# A nanobody against a TlpA family disulfide reductase

A proline on a surface loop of the target offered its nonpolar ring to the starting nanobody, whose first and second binding loops (CDR1 and CDR2) both rested on it. The target was a TlpA family protein disulfide reductase from Terrabacteria group bacterium ANGP1. All structures here were computed, so every effect on binding is a prediction and none is a measurement.

Target sequence: MLPVLVVLALLAVATLRHQQTQAIGAALARGETPPVPDLTLPAFDGPPLSLSGLRGHPVIVNFWASWCIPCRDEAPLLEGIWQEFQSRGLIVLGVGTQDLQAPARAFLGEFRITYPNVRDPDGSVARLFGTTGVPETFFVGKDGRIRGKFPGVEARDDAWRAAGAALLADHAHVP

Starting nanobody: DVQLQASGGGSVQAGGSLRLSCVASQNVSNFFLLGWYRQVPGSQRERVALILSGKITYAGSVEGRFTISRDNAKNSIYLQMNNLKPEDSAVYYCRATSRSDYWGQGTQVTVSS

Modelled complex:
């Protein structure tokens, strides 16, 4: 009786999590704006961050890893977007996923990254966003809803600038 | 569980200065985001200044005139506002965010020409 109920509960949780990850990707493909998962992530330094706590700000969420060669191509461009648009209220948030802390810190130092970063060491947050690899970047409106994504490396400065400008022009009402 | 108490607002003539204070019920180093926002009637709250993961950012309209700071020993954040303009008139709110998102009750700043 009890072992059977525990197994059924674990299967139900696994099914629900699989459906959640597919729902985000499917919703974006349908042109919908699914909510950012309500998650808390540890920082590299200092206190953790709940992603819902960034409501009120347009946010670029970038999943990366120090072992990810294409991530190196876009990191300077993303720092440039942060430097250019932070005064207009855009937040760039890096998520170091499936990575060890020391090499991840070394990556941030190498590219002189100044935008805030949080950690996803076991990759569970990247999976809940429905990522298929790194880099992957999500564009989150002020209301905490995902507007779209870059599903891989984006090496074009004009594409990053256009995406940042579109987020800043987003007129979403924040409750 | 976390409470934020904003104070220091008031009336001042253009060119004047005010210093806003926000006292938290716990250490302000416990928050990923600390900030000041402002709101005029009929508009959404707008960002004024943040301490975001230890980095300070300002709205372009206040850069060079306003300074955000914190004092961990007093569980407080501050906004020093210099060279105030009539367009700075608003209710100013402090915010602290980590696992949860907390707001102060607001303090009115009125700048007369």
């Amino acid at each position: 009786m009890l072992p059977v109920l525990v197994v059924l509960a674990l299967l139900a949780v696994a099914t629900l999590r699989h459906q959640q990850t597919q729902a985000i990707g499917a919703a974006l493909a349908r042109g919908e704006t699914p909510p950012v998962p309500d998650l808390t992530l540890p920082a590299f330094d200092g206190p953790p961050l709940s992603l819902s706590g960034l409501r009120g700000h347009p946010v670029i969420v970038n999943f990366w890893a120090s072992w990810c060669i294409p991530c190196r191509d876009e990191a300077p461009l993303l720092e440039g977007i942060w430097q250019e648009f932070q005064s207009r209220g855009l937040i760039v948030l890096g998520v170091g996923t499936q990575d060890l802390q020391a090499p991840a810190r070394a990556f941030l130092g190498e590219f002189r990254i100044t935008y805030p970063n949080v950690r996803d060491p076991d990759g569970s947050v990247a999976r809940l966003f429905g990522t298929t690899g790194v880099p992957e970047t999500f564009f989150v409106g002020k209301d905490g809803r995902i507007r779209g994504k870059f599903p891989g490396v984006e090496a074009r400065d004009d594409a990053w600038r256009a995406a940042g400008a579109a987020l800043l022009a987003d007129h979403a009402h924040v409750p | 569980d976390v409470q934020l108490q904003a104070s220091g607002g008031g009336s001042v003539q253009a060119g004047g200065s005010l210093r806003l204070s926000c006292v938290a019920s716990q250490n302000v180093s416990n928050f990923f985001l600390l900030g000041w926002y402002r709101q005029v009637p009929g508009s959404q709250r707008e960002r004024v200044a943040l301490i975001l993961s230890g980095k300070i950012t300002y709205a372009g309209s206040v850069e060079g005139r306003f300074t955000i700071s914190r004092d961990n020993a007093k569980n407080s954040i501050y906004l020093q506002m210099n060279n105030l303009k009539p367009e700075d008139s608003a209710v100013y709110y402090c915010r602290a965010t980590s696992r949860s998102d907390y707001w102060g009750q607001g303090t009115q700043v009125t700048v007369s020409s």

Numbering runs sequentially along each chain and follows no antibody scheme. The proline was target P116, contacted by binder F32, L52 and S53. Binder Y37, R47 and L50 gathered around target H57, while CDR3 ran along target P48 to R55. Each round altered the best design so far, called the baseline. Replacements always refer to the binder.

## Backbone contacts and the loop edges

Round 1 made S53D/R95K/R99K. In CDR2, binder S53 had rested on target P116. In CDR3, R95 had hydrogen-bonded to the backbone of target G53 and R55, and R99 had lain against target P48. Predicted binding was improved, and this variant became the baseline. Binder D53 stayed on the proline and added a hydrogen bond to the target's N117 backbone. K95 retained only the bond to target G53, and K99 merely grazed target T40 and S50. A carboxylate is a good partner for a backbone NH, so the aspartate may have helped, but the replacements could not be credited separately.

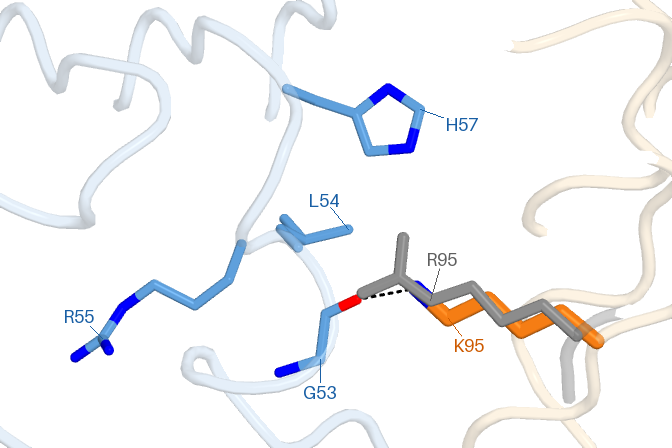
R95K beside target G53, L54, R55 and H57, with the old side chain gray, the new one orange and the target's residues blue. Throughout, dashed lines are the polar contacts of just the one model drawn; the discussion ignores those that don't recur across predictions.

In round 2, N30S/F31L/K99L changed the fringe of the interface, where binder N30 and F31 had brushed target P47 and K99 had brushed target T40 and S50. The variant was predicted to bind far more weakly. No reliable bound arrangement emerged, and the loss of such faint contacts did not explain why.

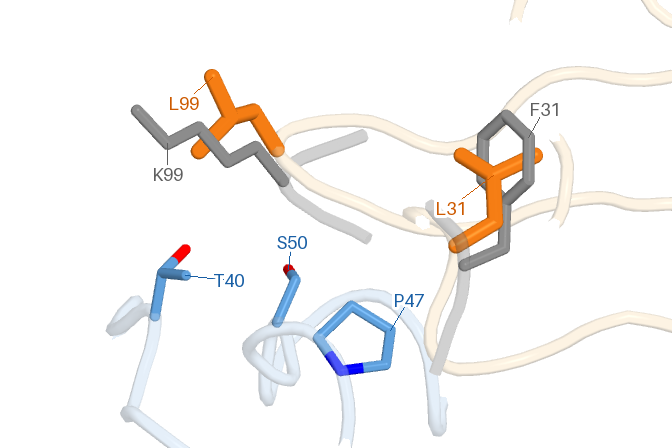
K99L and F31L with target T40, P47 and S50.

## CDR2 and the proline patch

Round 3 introduced F32G/L52N/D53G. Binder F32 had nestled among target A43, P48, L49, P116 and V118, L52 had covered target I91 and P116, and D53 had met the proline and the N117 backbone. Predicted affinity fell steeply, with no dependable model of the complex. Stripping away an aromatic ring and making a leucine polar probably left this hydrophobic patch poorly covered, although the individual effects were unresolved.

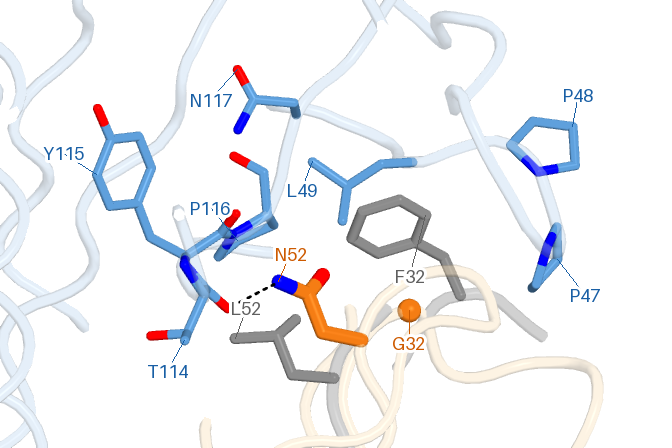
F32G and L52N near target P48, L49, P116 and their neighbors.

Round 4 tested L52D alone, at the leucine that lay across target I91 and P116. This was predicted to weaken binding severely, and the nanobody could not be placed with confidence. Aspartate is similar to leucine in shape, but burying its charge against nonpolar groups means giving up water with little in return. That cost was the likely cause.

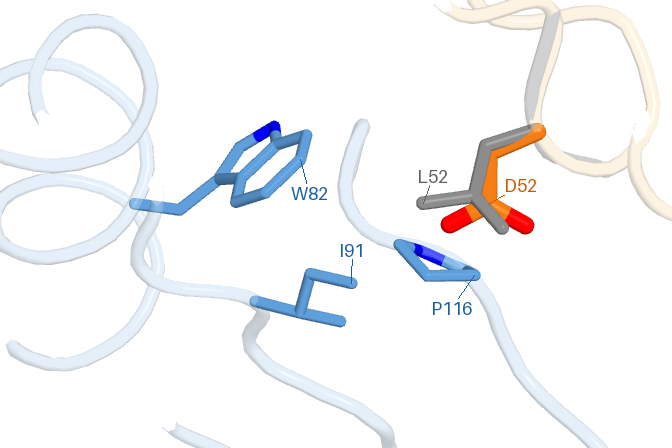
L52D, laid onto the earlier design's pose, with target W82, I91 and P116.

Round 5 combined F31L/L50I/I56V, whose original residues had only skimmed target P47, H57 and Q86, respectively. Predicted binding was greatly reduced, and no convincing complex formed. All the new side chains were still hydrophobic, so shape may have mattered within the binder's own loops. F31L had also been present in round 2, which made it a suspect without establishing its role.

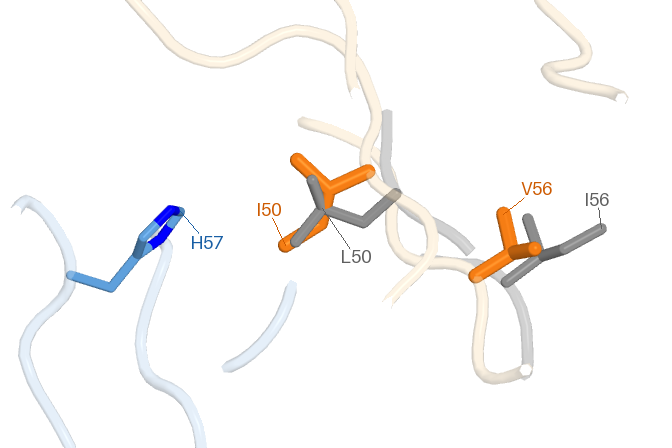
L50I and I56V, shown with target H57.

The only replacement in round 6 was D53G, at the aspartate that touched target P116 and bonded to the N117 backbone. Predicted affinity dropped sharply. The glycine made no lasting contact. Binder K55 moved onto target P116 and binder T57 onto target W82, while CDR3 lost its backbone bonds to target G53 and S50. Glycine both removes a side chain and loosens a loop, and either effect could have unsettled the nanobody's seating.

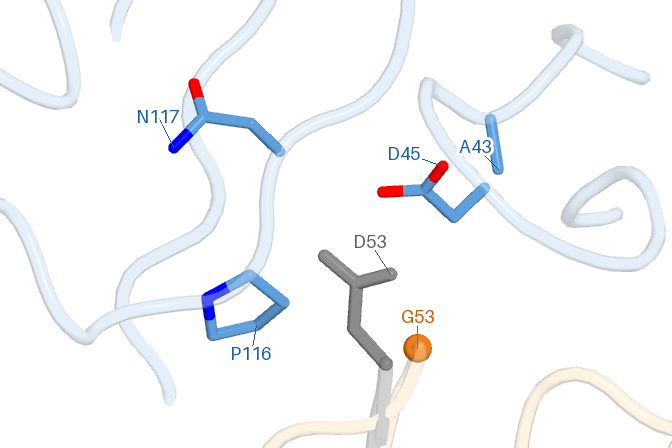
D53G with target A43, D45, P116 and N117.

Round 7 applied D53S/K95R/T97V. Binder D53 had held target P116 and N117, while K95 had bonded to the backbone of target G53 and T97 had leaned on that same glycine. The combination was predicted to weaken binding. The serine only grazed target L49 and P116, R95 bonded to the target's R55 backbone instead, and V97 kept the threonine's contact. Binder F32 slid away from target A43, P116 and V118 toward target S50 and G53. This displacement may have caused the loss, though it could not be traced to one replacement.

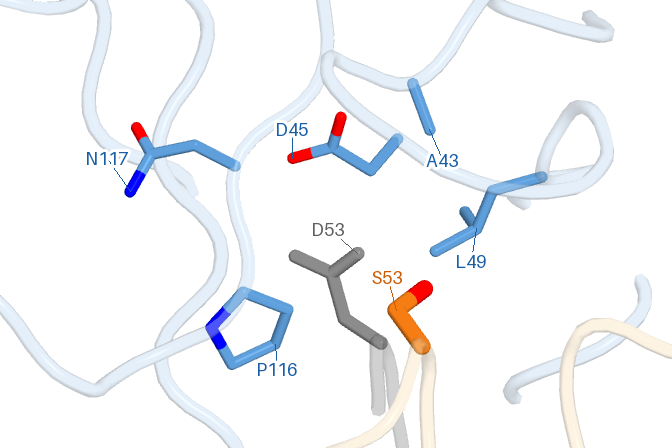
D53S among target A43, D45, L49, P116 and N117.

## CDR1 and the rim of the site

Round 8 made L33P, next to binder F32, where the leucine had lightly touched target L54. The nanobody was predicted to bind much more weakly and had no well-defined position on the target. Proline lacks a backbone NH and restricts the chain's geometry, so it may have distorted the segment that presents F32.

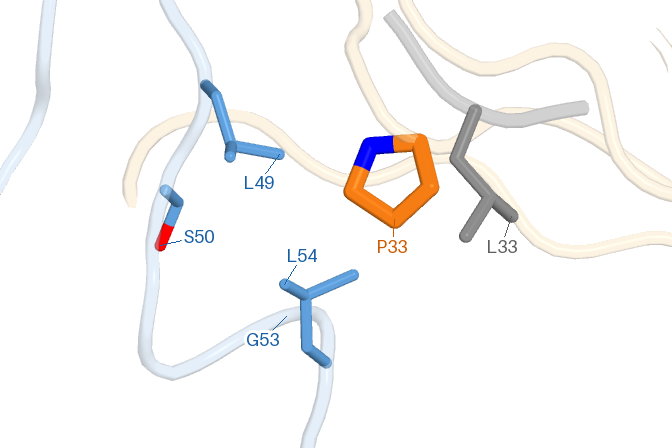
L33P beside target L49, S50, G53 and L54.

Round 9 brought together F31L/L33E/Y58N. The old side chains had made glancing contacts: F31 with target P47, L33 with target L54, and Y58 with target Q86 and S87. Predicted binding was heavily reduced, again without a trustworthy complex. A charge at position 33 or the loss of aromatic rings could have disturbed the binder's own packing, but the contacts gave no clear explanation.

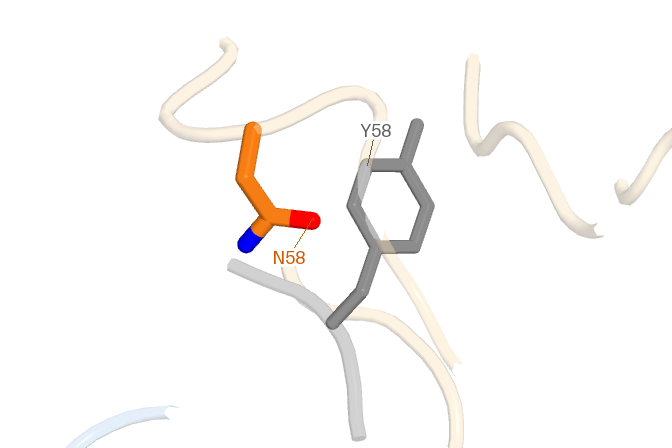
Y58N, laid onto the earlier design's pose, with no target residue close enough to be drawn.

In round 10, K99D reversed the charge of a CDR3 residue that had just reached target T40 and S50. Predicted binding was essentially unchanged, and the lysine was kept. The aspartate brushed the same residues, along with target P48. Tolerance of opposite charges suggested that this side chain was largely exposed to water.

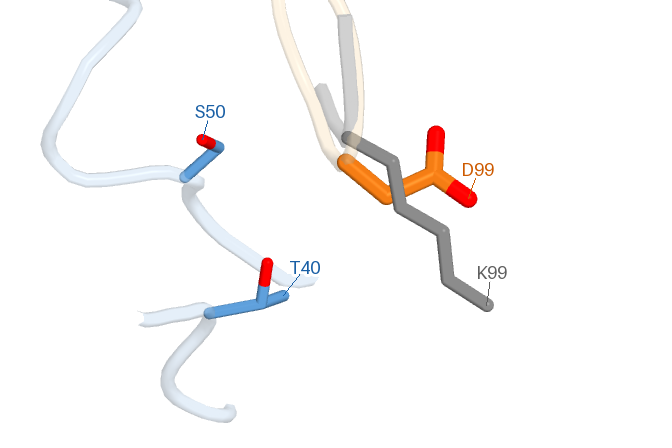
K99D with target T40 and S50.

Round 11 made F31M alone, at the phenylalanine that skirted target P47. Predicted affinity fell a long way. Methionine touched that proline just as faintly, so target contacts did not account for the result. With every F31L variant also faring badly, one reasonable inference was that the aromatic ring supported the shape of CDR1.

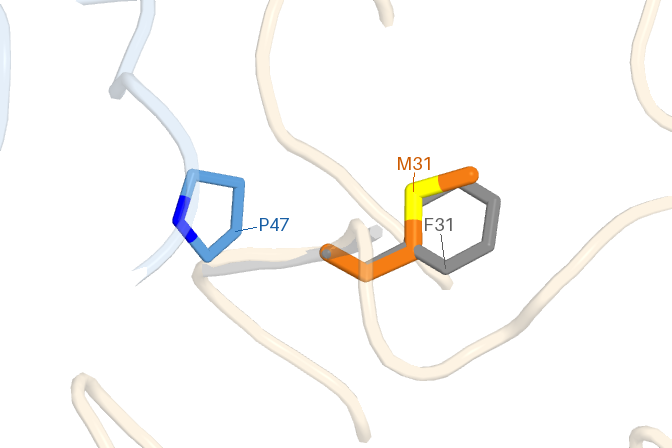
F31M next to target P47.

## Around the histidine and back to the proline

Round 12 tried K95R by itself, where the lysine had hydrogen-bonded to the backbone of target G53. This was predicted to strengthen binding, and the variant became the baseline. The arginine reached the backbone of both target G53 and R55. Binder L50 settled against target H57, and binder T57 exchanged a hydrogen bond to target Q86 for contact with target W82. Arginine's broad guanidinium group can bridge neighboring carbonyls more readily than lysine's amine, which probably explained the gain. It also suggested that rounds 1 and 7 had turned out as they did despite their changes at position 95.

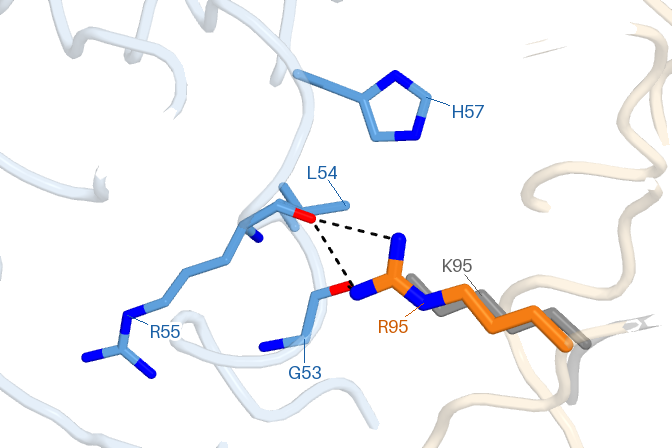
K95R beside target G53, L54, R55 and H57.

Round 13 placed L50D at the leucine now resting against target H57. The variant was predicted to bind far less tightly. The aspartate scarcely reached the histidine and formed no hydrogen bond with it. A nearby histidine does not guarantee a partner for an acid, and here a nonpolar contact had probably been traded for a poorly satisfied charge.

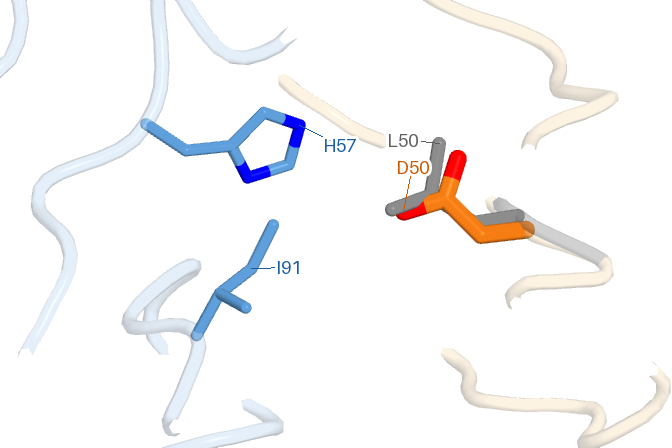
L50D with target H57 and I91.

Round 14 made K55R in CDR2, where the lysine had lain against target T114. Predicted affinity stayed about level, so the baseline stood. The arginine kept that contact and added a hydrogen bond to the T114 backbone, but binder D53 lost its bond to target N117. The gain and loss may have canceled.

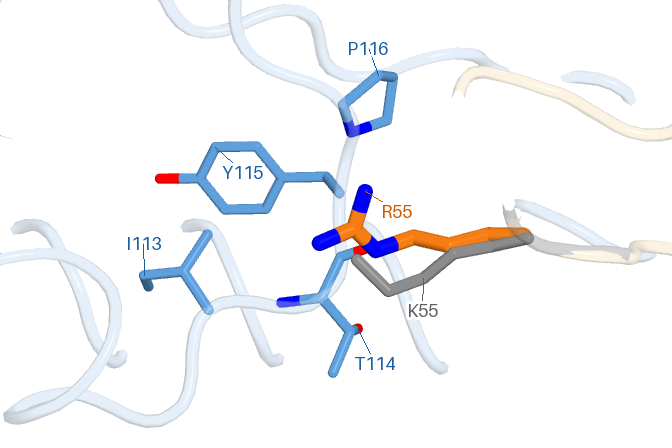
K55R alongside target I113, T114, Y115 and P116.

Round 15 joined D53S/K55R/T97V, changing the residues that had contacted target P116 and N117, target T114 and target G53, respectively. Predicted binding was reduced. The new arginine formed a salt bridge with target D45, bonded to the T114 backbone and lay along target Y115 and P116, while V97 stayed on target G53. However, the serine made only faint contacts, and binder F32 again left target A43, P116 and V118. Rounds 7 and 15 shared D53S/T97V, so one or both probably drove that shift, and the salt bridge evidently did not compensate.

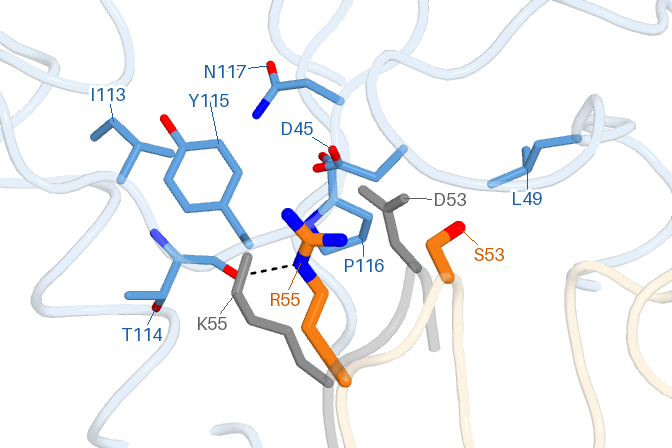
K55R and D53S near target D45, T114, Y115, P116 and N117.

## CDR3 along the short helix

Round 16 introduced R95V at the arginine that bridged the backbone of target G53 and R55. This was predicted to weaken binding drastically, and no credible complex was found. Valine's side chain is short and cannot donate hydrogen bonds. Its result fitted a preference for reach and hydrogen bonding here, with arginine ahead of lysine and valine far behind.

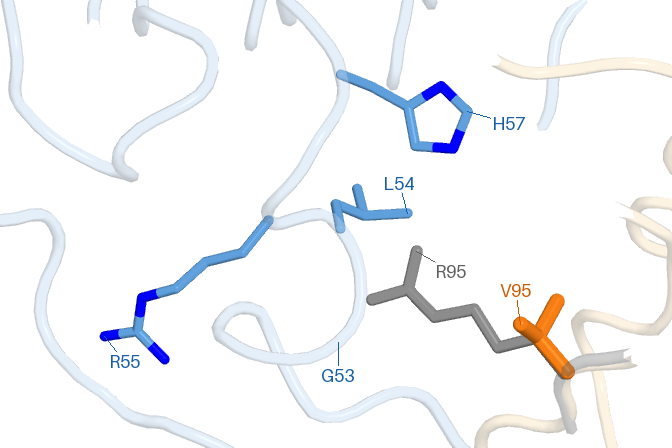
R95V, laid onto the earlier design's pose, with target G53, L54, R55 and H57.

Round 17 made A59N/T97H/S98W. Binder A59 had grazed target S87, T97 had rested on target G53, and S98 had hydrogen-bonded to the backbone of target P48 and S50. Predicted affinity fell substantially. N59 remained marginal, and H97 added a bond to the target's G53 backbone. W98 lay against target P48 but lost the serine's hydrogen bonds. Binder R95 also let go of target R55, F32 of target P116, and L50 of target H57. The bulkier CDR3 may have pushed the surfaces out of register, though no replacement was isolated.

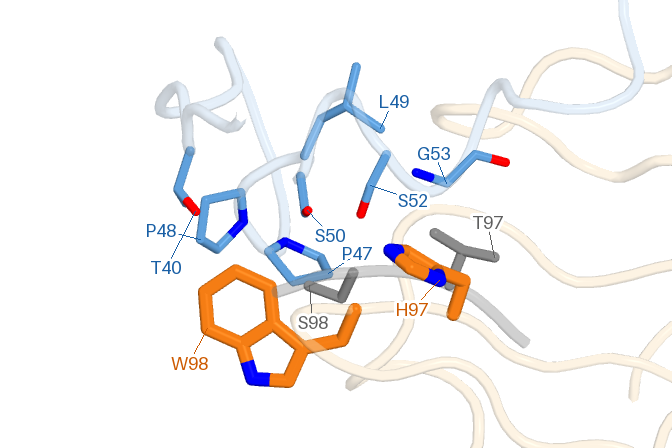
S98W and T97H along target P48, L49, S50 and G53.

## What this target wants

The best design was the baseline from round 12, which differed from the start only by S53D/R99K. It was predicted to bind far more tightly than the starting nanobody, with a confidently modeled interface.

Final nanobody: DVQLQASGGGSVQAGGSLRLSCVASQNVSNFFLLGWYRQVPGSQRERVALILDGKITYAGSVEGRFTISRDNAKNSIYLQMNNLKPEDSAVYYCRATSKSDYWGQGTQVTVSS

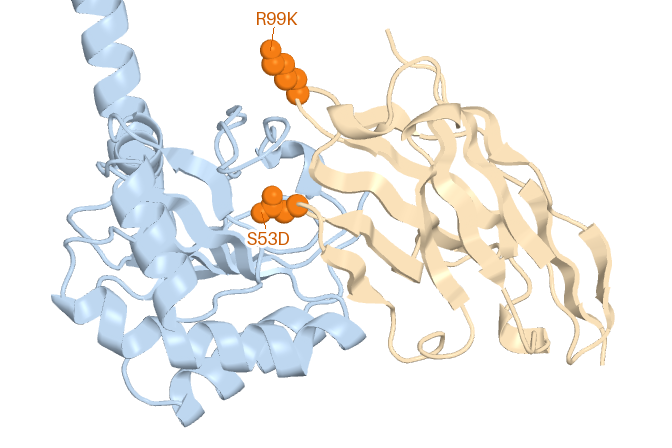
The final complex, with the target pale blue, the binder pale orange and the side chains that differ from the start as orange spheres.

The predictions favored nonpolar cover around target P116, supplied by binder L52 and F32, although F32 was never changed alone. They also favored leucine at binder position 50, against target H57. The polar side chains that fared best reached the target's backbone: aspartate at binder position 53 beside target N117, and arginine at position 95 spanning target G53 and R55. Small residues at binder positions 97 and 98 appeared to suit the neighboring stretch. Binder Y37, Q44, R47 and G60 added framework contacts around target H57, Q86, S87, H173 and V174, but their importance went untested.

Binder position 99 accepted either charge, and position 55 accepted lysine or arginine. The predictions argued against acids at positions 50 and 52, glycine at 53, valine at 95 and proline at 33. They also favored keeping F31, even though it hardly touched the target.